# Editing a nanobody against a helix-turn-helix regulator

The surface this nanobody covers is mostly helical. It takes in the end of one helix, the loop that follows, and a helical stretch from much later in the chain, with charged and hydrophobic side chains close together. It belongs to a helix-turn-helix transcriptional regulator from the Terrabacteria group, and the sequence used may be just one domain of that protein.

The target: MHYGQVIKAKRQAQSLSSQKLADILGINRSALCLYETGKRNVSKNHAKIMENYINGRYDIAIRDMLLSNLRKKYEHLTGRKGLEFWE

The starting nanobody: QVQLVESGGGLVQAGDSLRLSCAASGRTASILTMGWFRQALGKEREFVAVIFWGSGSTYYTDSVKGRFTISRDNAKNTVYLQMNSLKPEDTAVYYCARVLFADADRPPDDDDADYWGQGTQVTVSS

All structures and binding outcomes here come from computation, and none has been measured in an experiment. Residues are numbered sequentially along each chain, without an antibody numbering scheme. Every replacement is in the nanobody, and each mutant is built from and compared with the working design, the best so far. We begin with a nanobody that the model cannot place on the target with confidence.

## R27E

R27E, in CDR1, makes a poorer predicted binder. Glutamate reverses the charge of arginine and shortens its reach. Neither version has a trustworthy position on the target, so the loss cannot be traced to a contact. R27 stays.

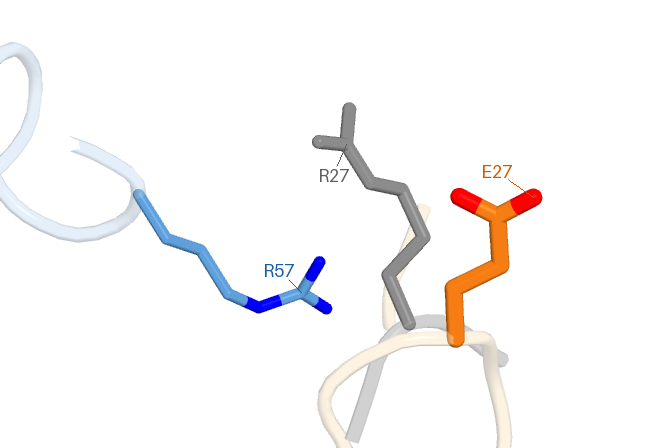
R27E near target R57, with the old binder laid onto the new pose, the old side chain in gray, the new in orange and target residues in blue. Here and below, any dashes link polar atoms that lie close in one sampled model; a bond that most other predictions lack is treated as absent in the text.

## G54K

With G54K in CDR2, predicted affinity falls. Lysine adds a long, charged side chain and gives up some of glycine's backbone freedom. The binding geometry remains too uncertain to say which matters, and the replacement is dropped.

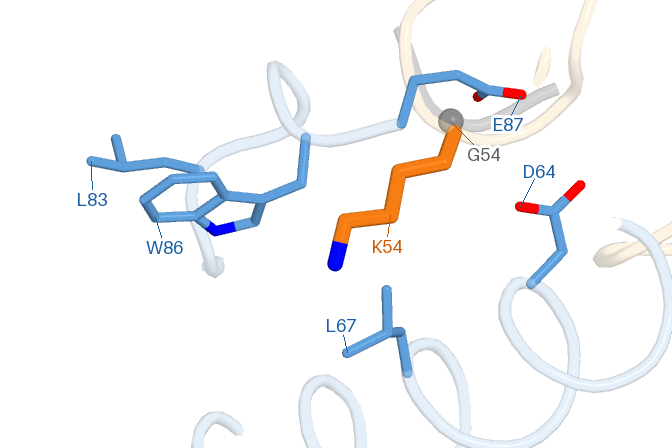
G54K among target D64, L67, L83, W86 and E87, with the old binder laid onto the new pose.

## R98H and D111Y

The CDR3 pair R98H and D111Y comes out behind in the prediction. Both exchange a charged side chain for a largely neutral ring. With no reliable complex before or after, neither can be singled out, and both are set aside.

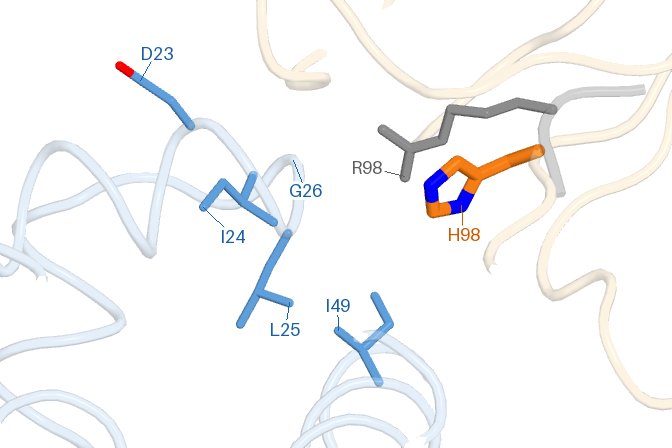
R98H with target D23, I24, L25, G26 and I49.

## L32M and F52N

Combining L32M in CDR1 with F52N in CDR2 brings a predicted loss. Methionine is hydrophobic like leucine but more flexible, while asparagine puts a small polar amide in place of an aromatic ring. The placement is still unresolved and offers no explanation. The nanobody keeps L32 and F52.

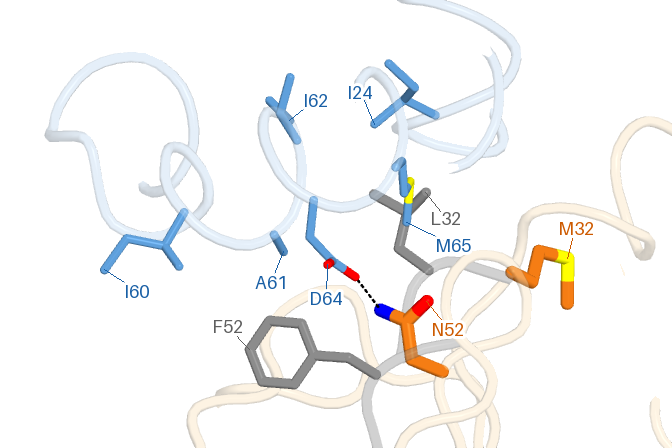
L32M and F52N with target I24, I60, A61, I62, D64 and M65.

## R98F and F101L

Predicted affinity falls when R98F and F101L enter CDR3 together. The loop loses a positive charge, gains a ring at 98 and gives one up at 101, but there are no dependable contacts to interpret. This pair is discarded too.

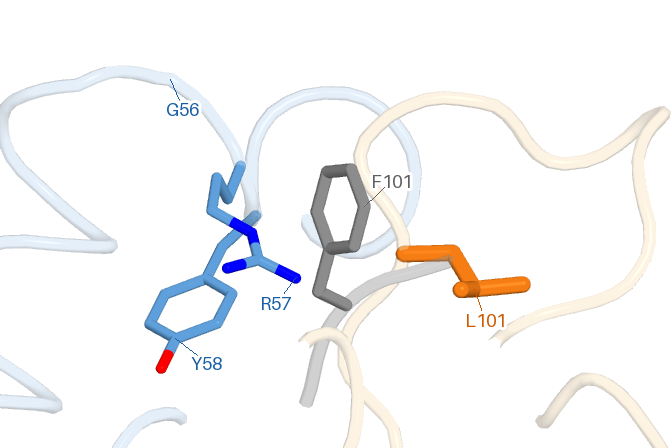
F101L beside target G56, R57 and Y58.

## S30Q and D114E

The mutant carrying S30Q in CDR1 and D114E in CDR3 is a poorer predicted binder. Each replacement lengthens a polar side chain without changing its charge. The model again settles on no clear way of docking, leaving the cause open and the working design unchanged.

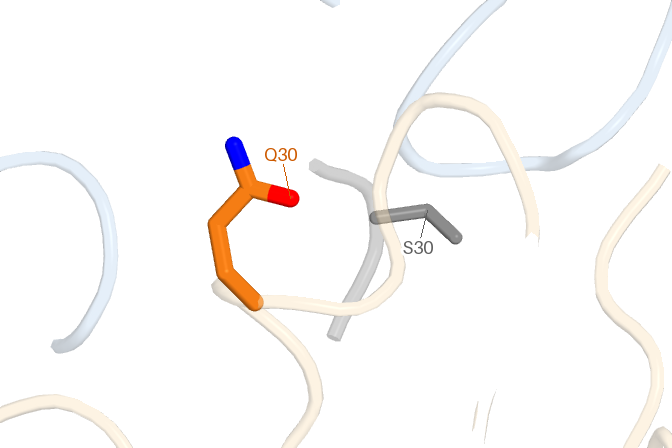
S30Q, with the old binder laid onto the new pose and no target residue near enough to draw.

## G54S and S55T

G54S and S55T, neighbors in CDR2, come out behind in the prediction. One adds a small hydroxyl-bearing side chain, and the other keeps its hydroxyl but adds a methyl branch. An uncertain complex cannot tell us why this costs anything. Neither is carried forward.

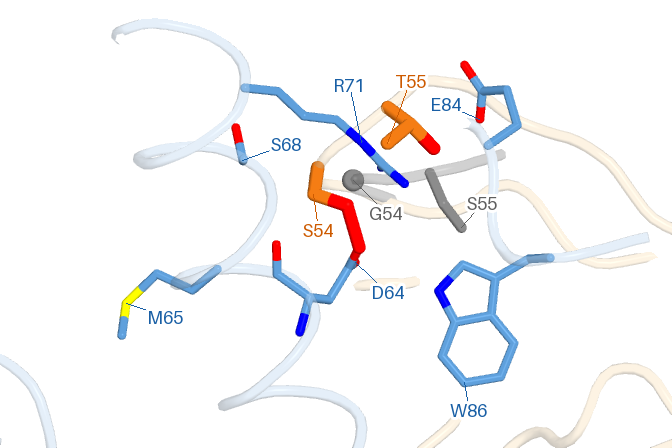
G54S and S55T with target D64, M65, S68, R71, E84 and W86.

## S30G

S30G, in CDR1, gives a predicted gain, and the nanobody now takes up a confident position on the target. G30 itself only grazes target D23 and I24, so its own contacts hardly account for the result.

Glycine has no side chain and can adopt backbone angles that other residues find difficult. It may let CDR1 lie closer to the target helix, which would also fit the earlier predicted loss with a bulkier glutamine here, though that mutant had a second replacement. S30G joins the working design.

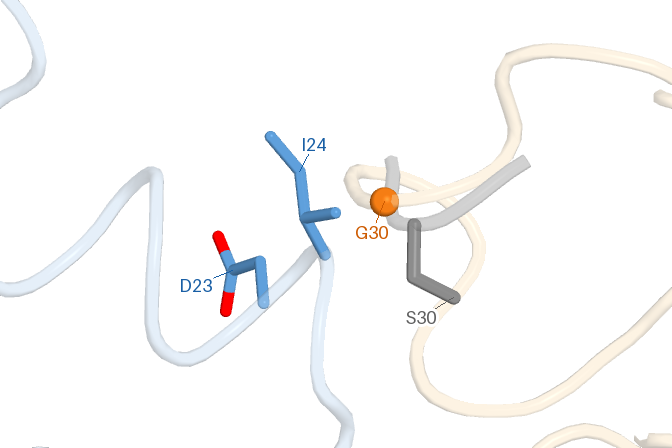
S30G next to target D23 and I24.

## L32Y

With L32Y in CDR1, predicted affinity falls steeply. In the working design, L32 nestles among target I24, A61, I62 and M65, a hydrophobic patch that joins two distant parts of the target's chain. With tyrosine, the model can no longer place the nanobody reliably.

The likely reason is fit: a patch that suits a compact, branched leucine may have no room for a rigid ring and no partner for its hydroxyl. Even methionine was part of a predicted loss, so hydrophobicity alone may not suffice. L32 stays.

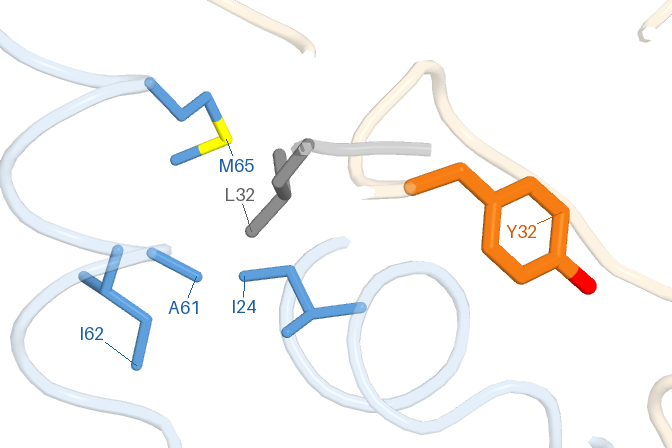
L32Y with target I24, A61, I62 and M65.

## L32N and F101P

L32N in CDR1 and F101P in CDR3 together make a much poorer predicted binder, and the docking becomes uncertain. Asparagine is near leucine in size, but it would bring a polar amide to the hydrophobic patch of target I24, A61, I62 and M65.

F101 only brushes target R57 and I60, yet proline constrains the backbone and could reshape CDR3. Either replacement could be responsible, and both are dropped.

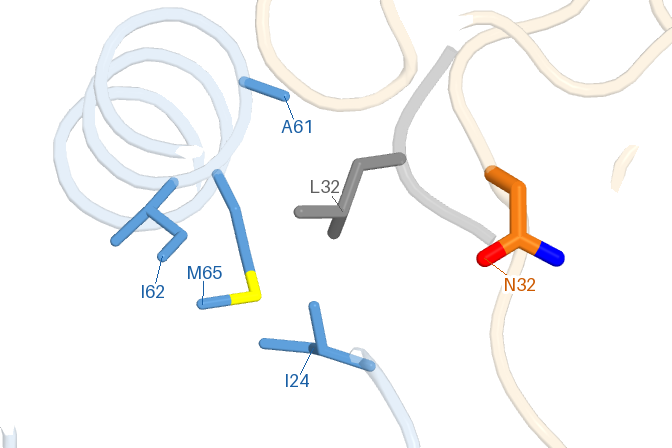
L32N with target I24, A61, I62 and M65, the mutant laid onto the earlier design's pose.

## F52M and S55K

The CDR2 replacements F52M and S55K bring a large predicted loss. Beforehand, the F52 ring rests against target I60 and D64, while S55 hydrogen-bonds to D64 through both backbone and side chain. Afterward, no arrangement is convincing.

Lysine might seem a natural partner for aspartate, but its charge sits at the end of a long chain and probably cannot reproduce serine's close-range geometry. Methionine, meanwhile, lacks the flat face of phenylalanine. The two effects cannot be separated, and F52 and S55 remain.

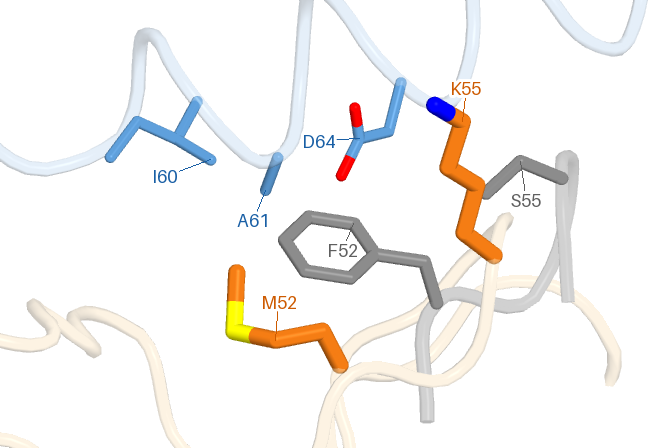
F52M and S55K with target I60, A61 and D64.

## G54S and L100I

Pairing G54S in CDR2 with L100I in CDR3 comes out ahead in the prediction. The G54 backbone hydrogen-bonds to target D64 and S68. Serine keeps the S68 bond, lets go of D64 and settles against M65. I100 leans on target Y58, as leucine did.

Elsewhere, nanobody R27 gains packing against target I27 and nanobody D103 against target I60, while nanobody R98 loses a hydrogen bond to the target's I24 backbone. Closer packing may outweigh the lost bonds, but neither replacement can take the credit alone. G54S was part of a predicted loss earlier, with a different partner and before S30G, so its value may depend on context. Both are carried forward.

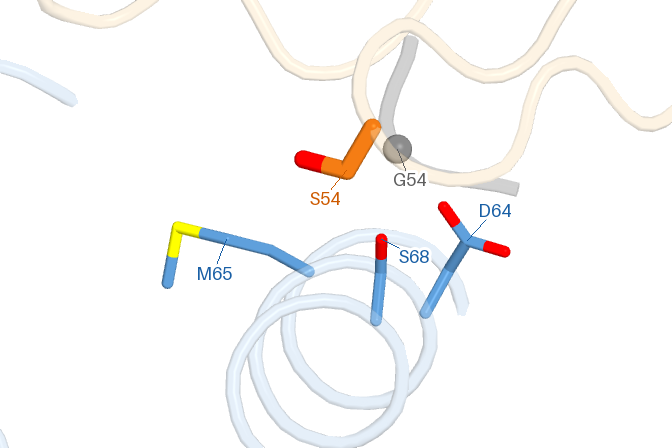
G54S with target D64, M65 and S68.

## G30Q and S55Y

Predicted affinity falls sharply with G30Q in CDR1 and S55Y in CDR2, and the model loses confidence in the complex. Glutamine adds bulk where glycine skims target D23 and I24. Tyrosine still has a hydroxyl, but holds it much farther out than the serine that bonds to target D64.

Crowding at either site is plausible, since every mutant that enlarges either serine has fared worse in the prediction, though always alongside another change. The working design keeps G30 and S55.

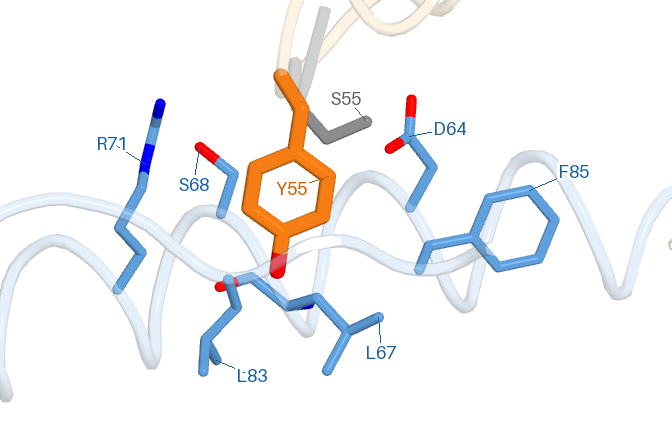
S55Y with target D64, L67, S68, R71, L83 and F85.

## R27K

R27K, in CDR1, leaves predicted affinity about level. Arginine forms a salt bridge with target D23, hydrogen-bonds to the backbone of target A22 and I27, and lies against target G26 and I27. Lysine trades these for a hydrogen bond to target N28, and nanobody A29 loses its backbone bond to target K20.

The contacts do not explain why so much rearrangement costs so little. Perhaps a positive charge in the area matters more than its exact partners, which would agree with the predicted loss for R27E. With nothing gained, R27 stays.

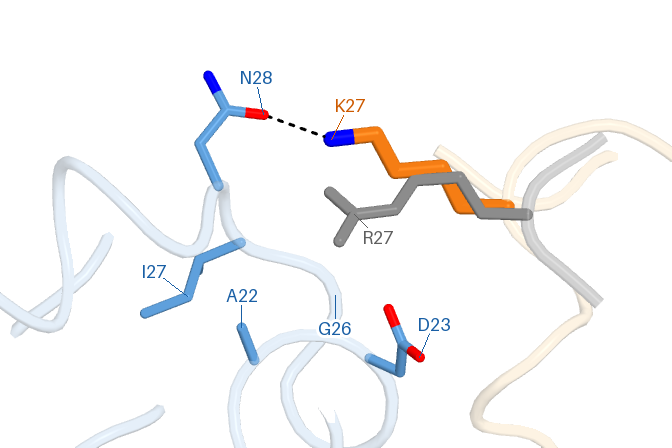
R27K with target A22, D23, G26, I27 and N28.

## D111E

In CDR3, D111E makes no real difference to predicted binding. The D111 backbone hydrogen-bonds to target R57, whereas E111 only just reaches that residue. Nanobody S55 also loses its backbone bond to target D64. Keeping a negative charge near the arginine may be what makes this tolerable. The working design retains D111.

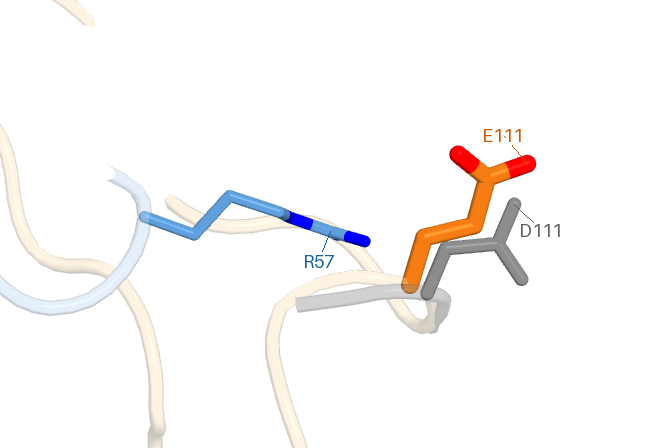
D111E beside target R57.

## S57R

S57R, in CDR2, makes a better predicted binder. The serine has only a glancing contact with target D64, and the arginine makes similarly light contact with target D64 and E87. Nanobody S55 loses its backbone bond to D64.

No new salt bridge appears, so the contacts give little explanation. A long, positive side chain near two acidic residues could help through looser electrostatic attraction. S57R enters the working design.

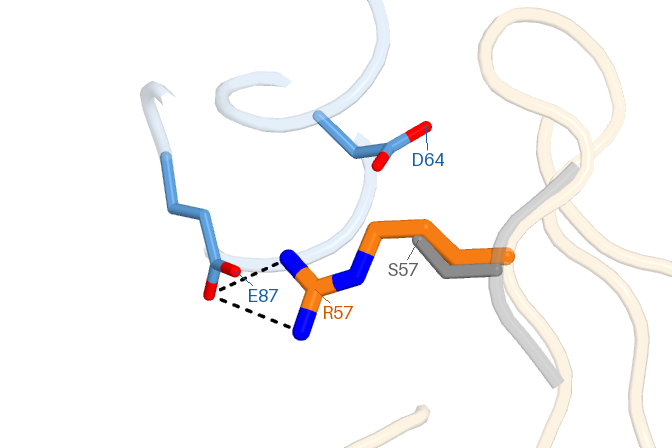
The nanobody's S57R with target D64 and E87.

## T33I and D103T

With T33I in CDR1 and D103T in CDR3, predicted affinity rises. T33 scarcely meets target A61, while isoleucine sits firmly against it. T103 has a lighter contact with target I60 than aspartate had. Nanobody F52 stops packing against target A61, and nanobody F101 against target R57.

Isoleucine may extend the hydrophobic contact made by neighboring L32, and threonine may help by removing a charge beside the nonpolar I60. Both explanations are inferences, and neither replacement is tested alone. Both are kept.

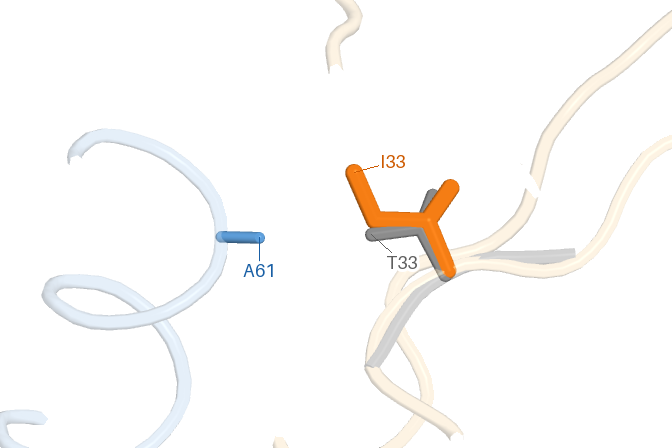
T33I next to target A61.

## The resulting nanobody

The best design overall carries S30G, T33I, G54S, S57R, L100I and D103T. It is a far better predicted binder than the start, and its interface is modelled with confidence.

Its sequence: QVQLVESGGGLVQAGDSLRLSCAASGRTAGILIMGWFRQALGKEREFVAVIFWSSGRTYYTDSVKGRFTISRDNAKNTVYLQMNSLKPEDTAVYYCARVIFATADRPPDDDDADYWGQGTQVTVSS

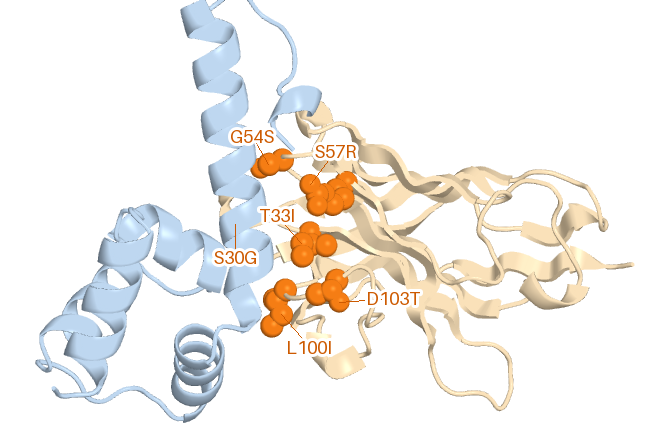
The whole final complex, with the target in pale blue, the nanobody in pale orange and side chains that differ from the start as orange spheres.

## What this target wants from a binder

The predictions favor aliphatic side chains over the target's hydrophobic patch, with nanobody L32 against I24, A61, I62 and M65, and nanobody I33 against A61. Next to that patch, the nanobody's F52 and F101 rings cover target I60, and its I100 meets target Y58.

Along the target's D64 to S68 stretch, they favor small polar residues in CDR2. In the final model, S54 touches M65 and bonds to S68, and S55 again holds D64 through both backbone and side chain. Near target D23 and I24, glycine is the preferred residue at nanobody position 30, and the nanobody's A29 backbone bonds to target K20.

Charges are best arranged to complement the target. Nanobody R27 pairs with target D23, although lysine does about as well in the prediction, and arginine is favored at nanobody position 57, near target D64 and E87. The nanobody's acidic D111 and D112 face target R57, with D112 making the salt bridge, and its R98 again bonds to the target's I24 backbone.

The clearest thing to avoid is tyrosine at nanobody position 32. The predictions also weigh against glutamate at 27 and lysine at 54, both tried before the complex was well defined. On evidence from paired replacements only, they discourage a polar residue at 32, larger side chains at 30 or 55, and giving up the rings at 52 and 101 or the arginine at 98.